Reading a nanobody interface on a mouse UPAR/Ly6 domain

The surface this nanobody comes to cover is a face of beta strands, bordered by loops and a short stretch of helix. It belongs to the UPAR/Ly6 domain of the mouse phospholipase A2 inhibitor and Ly6/PLAUR domain-containing protein. Every structure and every effect on binding described here is a computer prediction, not a measurement.

The target sequence is: LTCEVCKGSGHTCSGKMKTCEDGKDACVVLVSESSTKGRKSVNTFKACMKYKDCYSGFVSTTMTPSDYMVSNAHCCQSDGCNSGSVPPPLN

The starting nanobody, a VHH of 117 residues, is: QWQLVESGGGLVQAGGSLRLSCTASGFSGFLLMAGWYRQTAGNEREWVAFIDLDGNTRYADSVKGRFTISRDNAKNTVYLQMNSLKPEDTAVYYCAAISMYGLRLSWGQGTPVTVSS

Numbering runs sequentially along each chain and follows no antibody scheme. CDR1, CDR2 and CDR3 are the binder's recognition loops. Each variant is made from, and compared with, the best design so far, called the baseline.

Q: What does S28T, in CDR1, do to the starting design?

A: The predicted effect is neutral, and the starting design remains the baseline. Threonine keeps serine's hydroxyl and adds a methyl group, but neither version can be placed reliably on the target, so there are no contacts to compare.

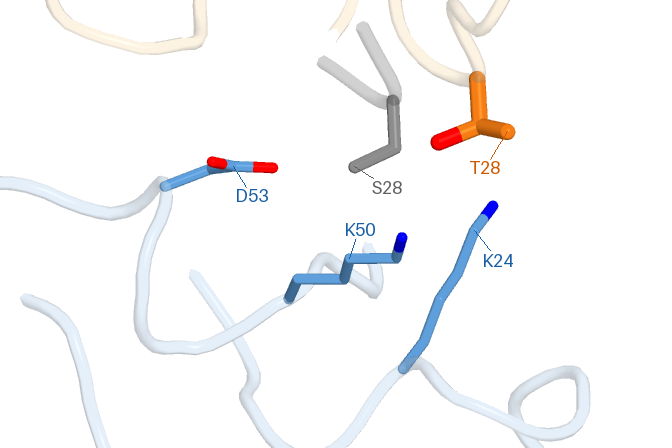
S28T with target Lys24, Lys50 and Asp53, showing the old side chain in gray, the new one in orange and target residues in blue. Only one of the repeated predictions is pictured each time, with dashes for its possible hydrogen bonds; the text follows the consensus of the predictions, so the two can differ.

Q: How does Y101V, in CDR3, fare?

A: This variant is expected to be a stronger binder and becomes the baseline. The nanobody now takes up a defined position, with its Val101 against target Asp53. Tyrosine's bulky ring may have obstructed that arrangement, though there is no dependable earlier structure to check.

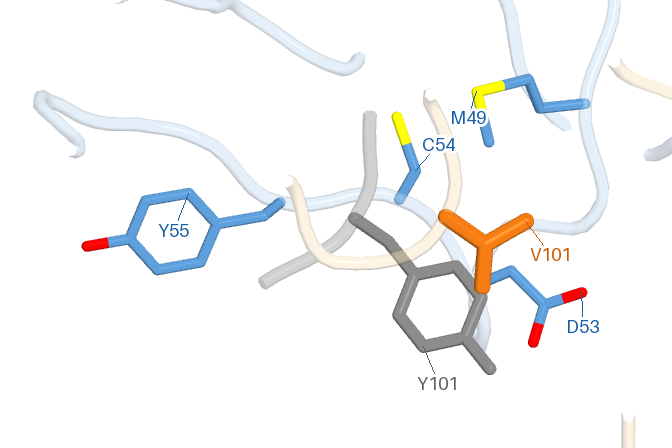
Y101V beside target Met49, Asp53, Cys54 and Tyr55.

Q: What follows when F30M replaces a CDR1 ring with a flexible chain?

A: The modelled interaction stays about the same, so Phe30 is retained. The binder's Phe30 rests on target Phe45, whereas Met30 lies against target Lys7. Binder Gly102 gains a backbone hydrogen bond with target Asp53, while binder Asp54 and Leu103 lose hold of target Ser41 and Val59, respectively. These changes may roughly cancel.

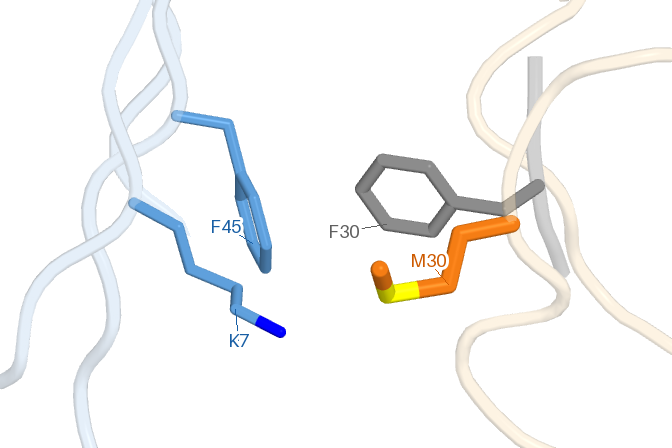
F30M with target Lys7 and Phe45.

Q: What is the effect of removing a CDR3 side chain through L103G?

A: The substitution is expected to hurt, and the baseline stands. Binder Leu103 touches target Leu30 and Val59, and its backbone hydrogen-bonds to target Thr61. With glycine there, the binder has no clear placement. Lost hydrophobic contact and a floppier loop could both undermine this way of docking.

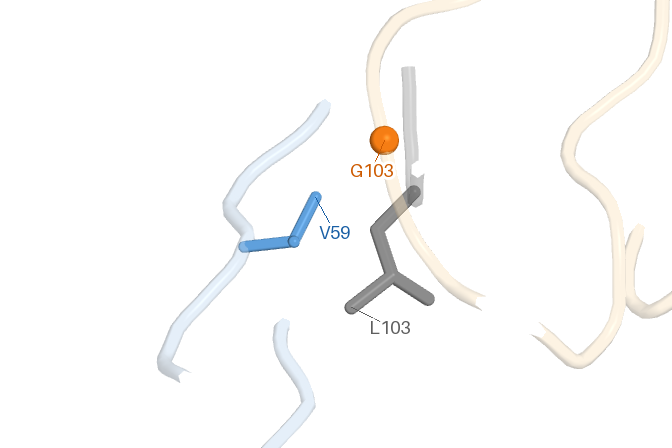
L103G near target Val59, with the old binder laid onto the new pose.

Q: What happens when D52F in CDR2 is combined with L103G in CDR3?

A: The modelled interaction gets far stronger, and both substitutions enter the baseline. Binder Asp52 only grazes target Ser34, but Phe52 nestles among target Met63, Asp67, Tyr68 and Met69, whose methionines and aromatic ring suit a nonpolar partner. Gly103 makes no lasting contact in place of the leucine's.

The binder also shifts. Its Phe27 meets target Asp53 and its Ser28 reaches target Met49 and the Lys50 backbone, while its Tyr37, Trp47 and Asp54 give up contacts with target Met63, Thr64 and Ser41. Since L103G alone is predicted to hurt, adding Phe52 makes the difference. Whether Gly103 is useful in the new arrangement is unknown, because D52F is not tested alone.

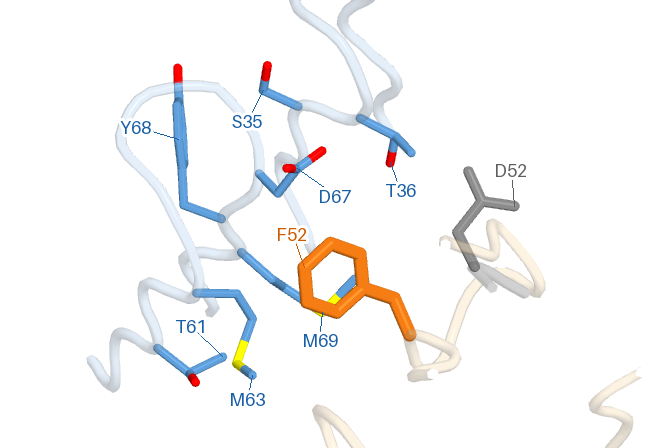
D52F among target residues including Met63, Asp67, Tyr68 and Met69.

Q: How does the interface respond to L32R in CDR1?

A: The variant is expected to be a far weaker binder and is dropped. Binder Leu32 sits on target Val59, Met69 and Ser71, a largely nonpolar patch of the strands. With arginine, no reliable complex emerges, probably because a long, charged side chain is costly to bury there.

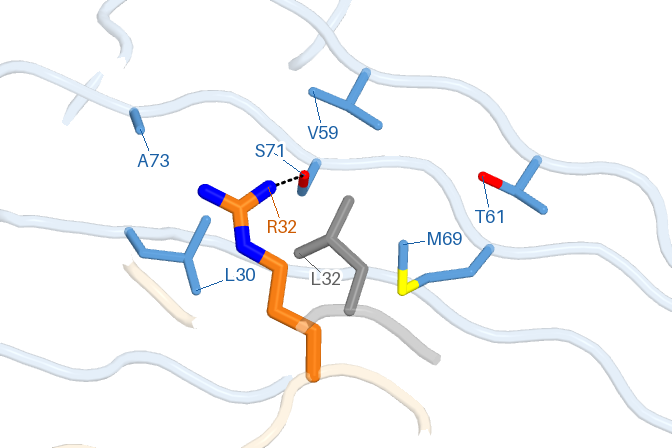
L32R with target Leu30, Val59, Thr61, Met69, Ser71 and Ala73.

Q: What comes of M100T, in CDR3?

A: The predicted effect is strongly negative, so Met100 stays. This binder methionine spans target Leu30, Met49 and Cys54, while threonine reaches only Leu30. Binder Phe27 and Ser28 also lose contacts at target Asp53 and Lys50, although binder Leu32 and Phe52 gain others. A short, polar side chain seems unable to fill this hydrophobic site.

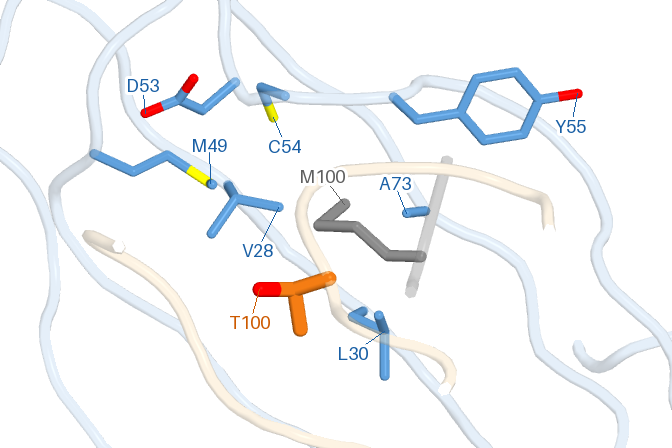
M100T and nearby target residues, including Leu30, Met49 and Cys54.

Q: D54Q exchanges a CDR2 acid for a longer, neutral amide. What is the result?

A: The modelled interaction gets much weaker, leaving the baseline unchanged. Binder Asp54 hydrogen-bonds to target Ser34 and touches target Asn43 and Met69. Gln54 leaves Met69 but adds hydrogen bonds to target Ser41 and Asn43. Meanwhile, binder Phe30 loses target Val28 and Leu30, and binder Ser28 loses target Met49. The longer side chain may buy its local bonds at the expense of CDR1's fit.

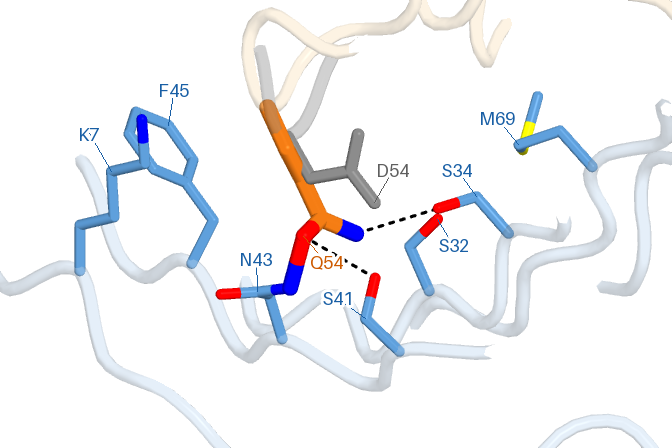
D54Q with target residues including Ser34, Ser41, Asn43 and Met69.

Q: And what of an aromatic residue at the same position, D54Y?

A: It too is expected to hurt badly, and Asp54 is kept. Binder Tyr54 lies against target Asn43, Phe45 and Met69 but lacks the hydrogen bond to target Ser34. Binder Asn56 picks up bonds to target Ser34 and Thr36, yet CDR1 again loses contacts, this time through Phe27 and Ser28. Both replacements are larger and uncharged, so aspartate's size, its charge or both may matter.

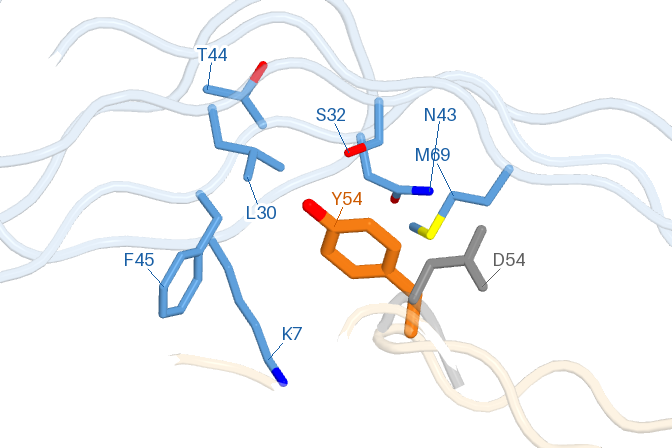
D54Y with target residues including Lys7, Asn43, Phe45 and Met69.

Q: Where does L53W, next door in CDR2, leave the design?

A: A much weaker binder is expected, and the variant is set aside. Binder Leu53 contacts target Phe45 and Met69. Tryptophan keeps these, spreads onto target Lys7, Leu30, Asn43 and Thr44, and hydrogen-bonds to target Ser32. However, binder Ser28 loses target Met49 and its bond to the Lys50 backbone, and binder Phe30 loses target Val28. The large ring plausibly levers CDR1 out of position.

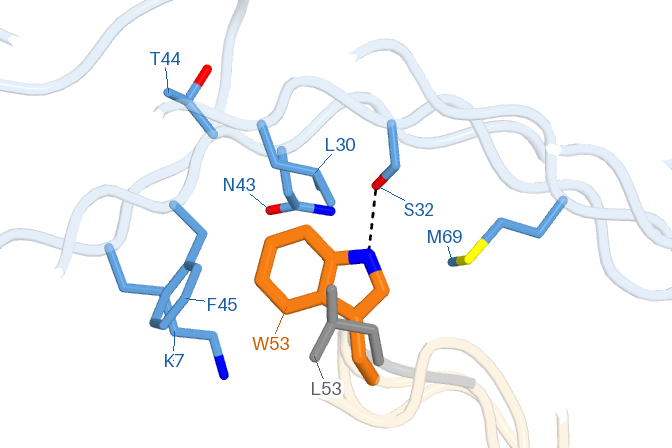
L53W among target Lys7, Leu30, Ser32, Asn43, Thr44, Phe45 and Met69.

Q: What do S28H in CDR1 and I98S in CDR3 do together?

A: Their predicted effect is strongly negative, and neither is carried forward. Binder Ser28 touches target Met49 and Lys50, and its hydroxyl bonds to the target's Lys50 backbone and Asp53. His28 keeps only the Lys50 contact and a bond from its own backbone to Asp53. Binder Ser98 touches target Thr61, as isoleucine does, and adds a hydrogen bond to it. Binder Phe30 comes away from target Leu30, Phe45 and Ala47, which may be the costliest change, but it cannot be pinned on either substitution.

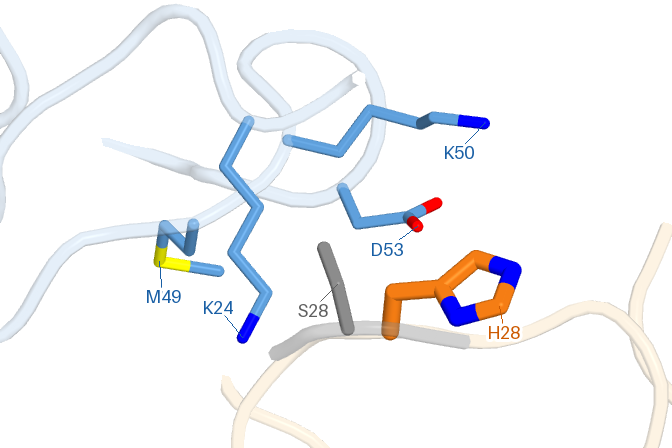
S28H beside target Lys24, Met49, Lys50 and Asp53.

Q: What does adding a hydroxyl in CDR1 through F27Y do?

A: It is expected neither to help nor to hurt, so the baseline holds. Either ring leans on target Asp53, and the hydroxyl makes no hydrogen bond to the target. Other changes appear to balance: binder Met33, for example, gains target Thr61 as binder Ile98 loses it.

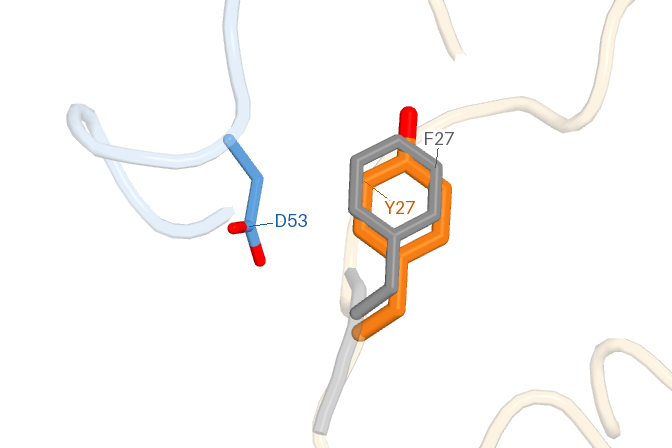
F27Y next to target Asp53.

Q: How does V101M, in CDR3, compare with the baseline?

A: The modelled interaction gets slightly stronger, making this variant the baseline. In the shifted arrangement, binder Val101 touches only target Tyr55, whereas Met101 also reaches target Asp53 and Cys54. A long, flexible chain may follow this surface better than either short valine or the original rigid tyrosine.

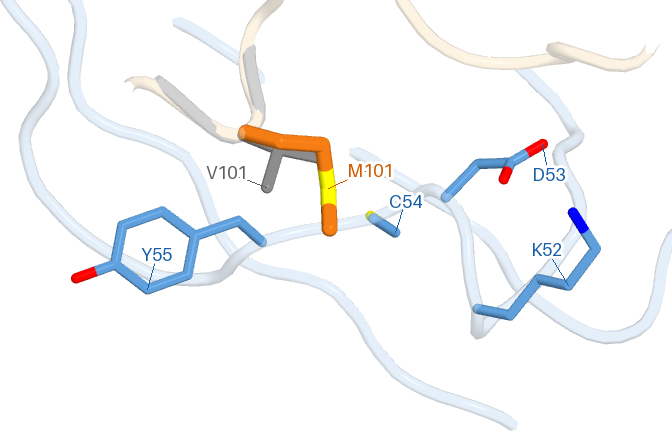
V101M with target Lys52, Asp53, Cys54 and Tyr55.

Q: What is the outcome of G29R, in CDR1?

A: This substitution is expected to hurt greatly and is not kept. Binder Gly29 just brushes target Met49 and Asp53. Arginine might seem a natural partner for that aspartate, but the variant finds no settled position on the target. The loop probably needs glycine's small size or its backbone freedom.

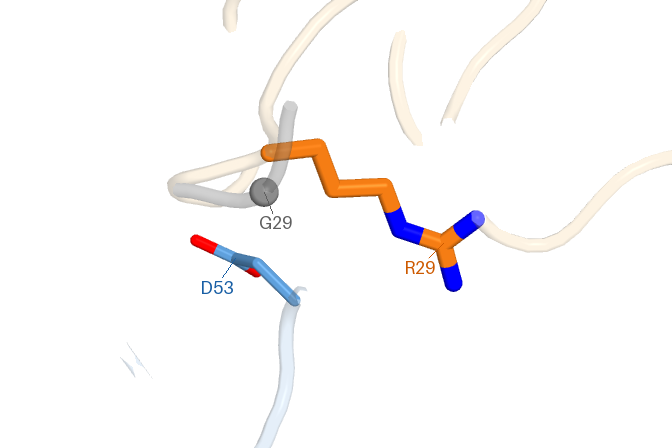
G29R near target Asp53, with the old binder superimposed on the new pose.

Q: How does F27H, another ring in CDR1, turn out?

A: The predicted effect is negative, and Phe27 remains. Like phenylalanine, histidine contacts target Asp53. Despite some gains elsewhere, binder Leu32, Met100 and Met101 lose target Ser71, Leu30 and Asp53, respectively. Because tyrosine is tolerated, a larger, more hydrophobic ring may be preferred, though the local contact does not explain the difference.

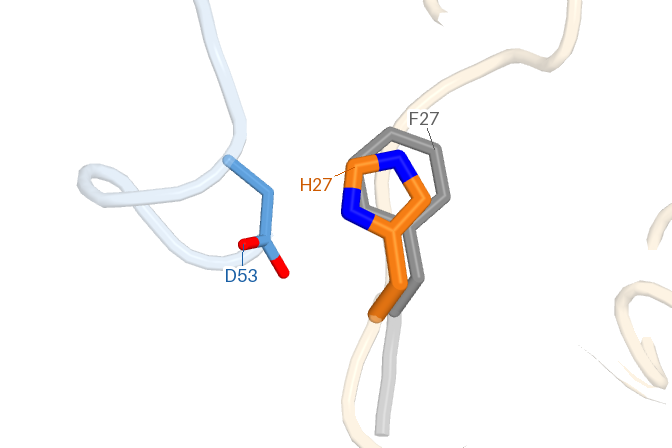
F27H next to target Asp53.

Q: What does S28F, in CDR1, do as a single substitution?

A: The modelled interaction gets weaker, so Ser28 stays. Binder Phe28 retains contact with target Lys50 and the backbone bond to target Asp53, but loses target Met49 and the bonds made by serine's hydroxyl. The same losses accompany His28, which suggests that a small hydrogen-bonding side chain suits this spot.

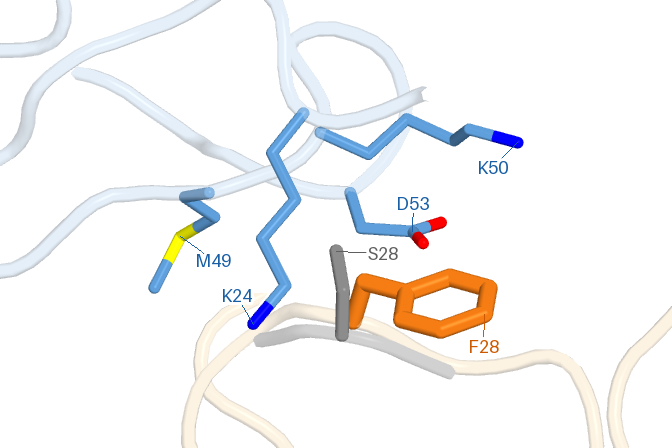
S28F beside target Lys24, Met49, Lys50 and Asp53.

Q: What results from pairing L53I with R58N, both in CDR2?

A: The variant is expected to bind about as well as the baseline and is not adopted. Binder Ile53 preserves leucine's contacts with target Phe45 and Met69. Binder Arg58 touches target Thr36 and forms a salt bridge with target Asp67, but lies near the positive charge of target Lys37. Asn58 replaces the salt bridge with a hydrogen bond and removes that repulsion. This may be an even trade, although the effects of the two substitutions cannot be separated.

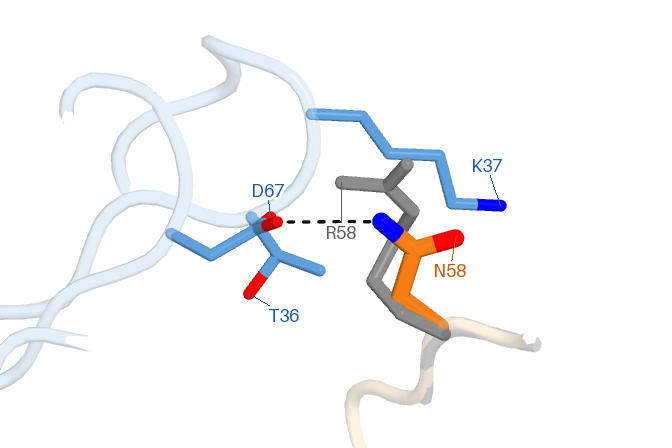
R58N with target Thr36, Lys37 and Asp67.

The best design overall carries D52F, Y101M and L103G relative to the start. It is expected to be a far stronger binder than the starting nanobody, and its interface is predicted with confidence.

Its sequence is: QWQLVESGGGLVQAGGSLRLSCTASGFSGFLLMAGWYRQTAGNEREWVAFIFLDGNTRYADSVKGRFTISRDNAKNTVYLQMNSLKPEDTAVYYCAAISMMGGRLSWGQGTPVTVSS

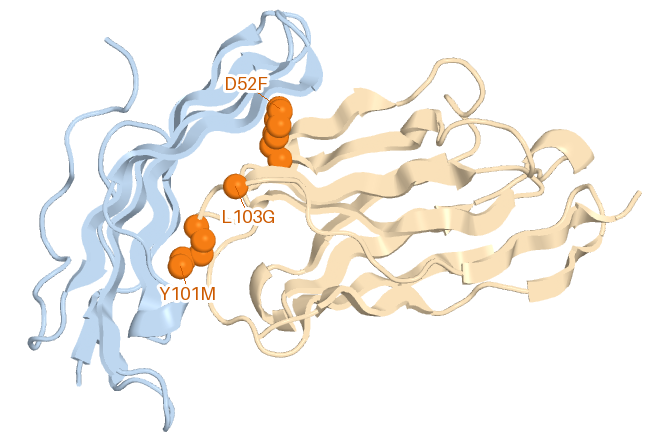
The whole final complex, with the target in pale blue, the binder in pale orange and side chains that differ from the start as orange spheres.

For this target, the predictions favor hydrophobic side chains from all three loops laid across the strands. Binder position 52 suits an aromatic ring against target Met63, Tyr68 and Met69. Binder Leu32 covers target Val59 and Met69, and a medium aliphatic residue at binder position 53 meets target Phe45. Binder Phe30 lies over target Val28, Leu30, Phe45, Ala47 and Met49, though no replacement is tested in this arrangement. In CDR3, long, flexible methionine is strongly favored over threonine at position 100 and slightly over valine at 101.

Around this core, the predictions favor compact polar residues: binder Ser28 bonding to target Lys50 and Asp53, and binder Asp54 bonding to target Ser34. They also favor phenylalanine or tyrosine at binder position 27 and glycine at 29. They argue against arginine at 29 or 32 and against bulky replacements at 28, 53 or 54. Extra contacts in CDR2 are not expected to help when CDR1 loses its fit in the exchange.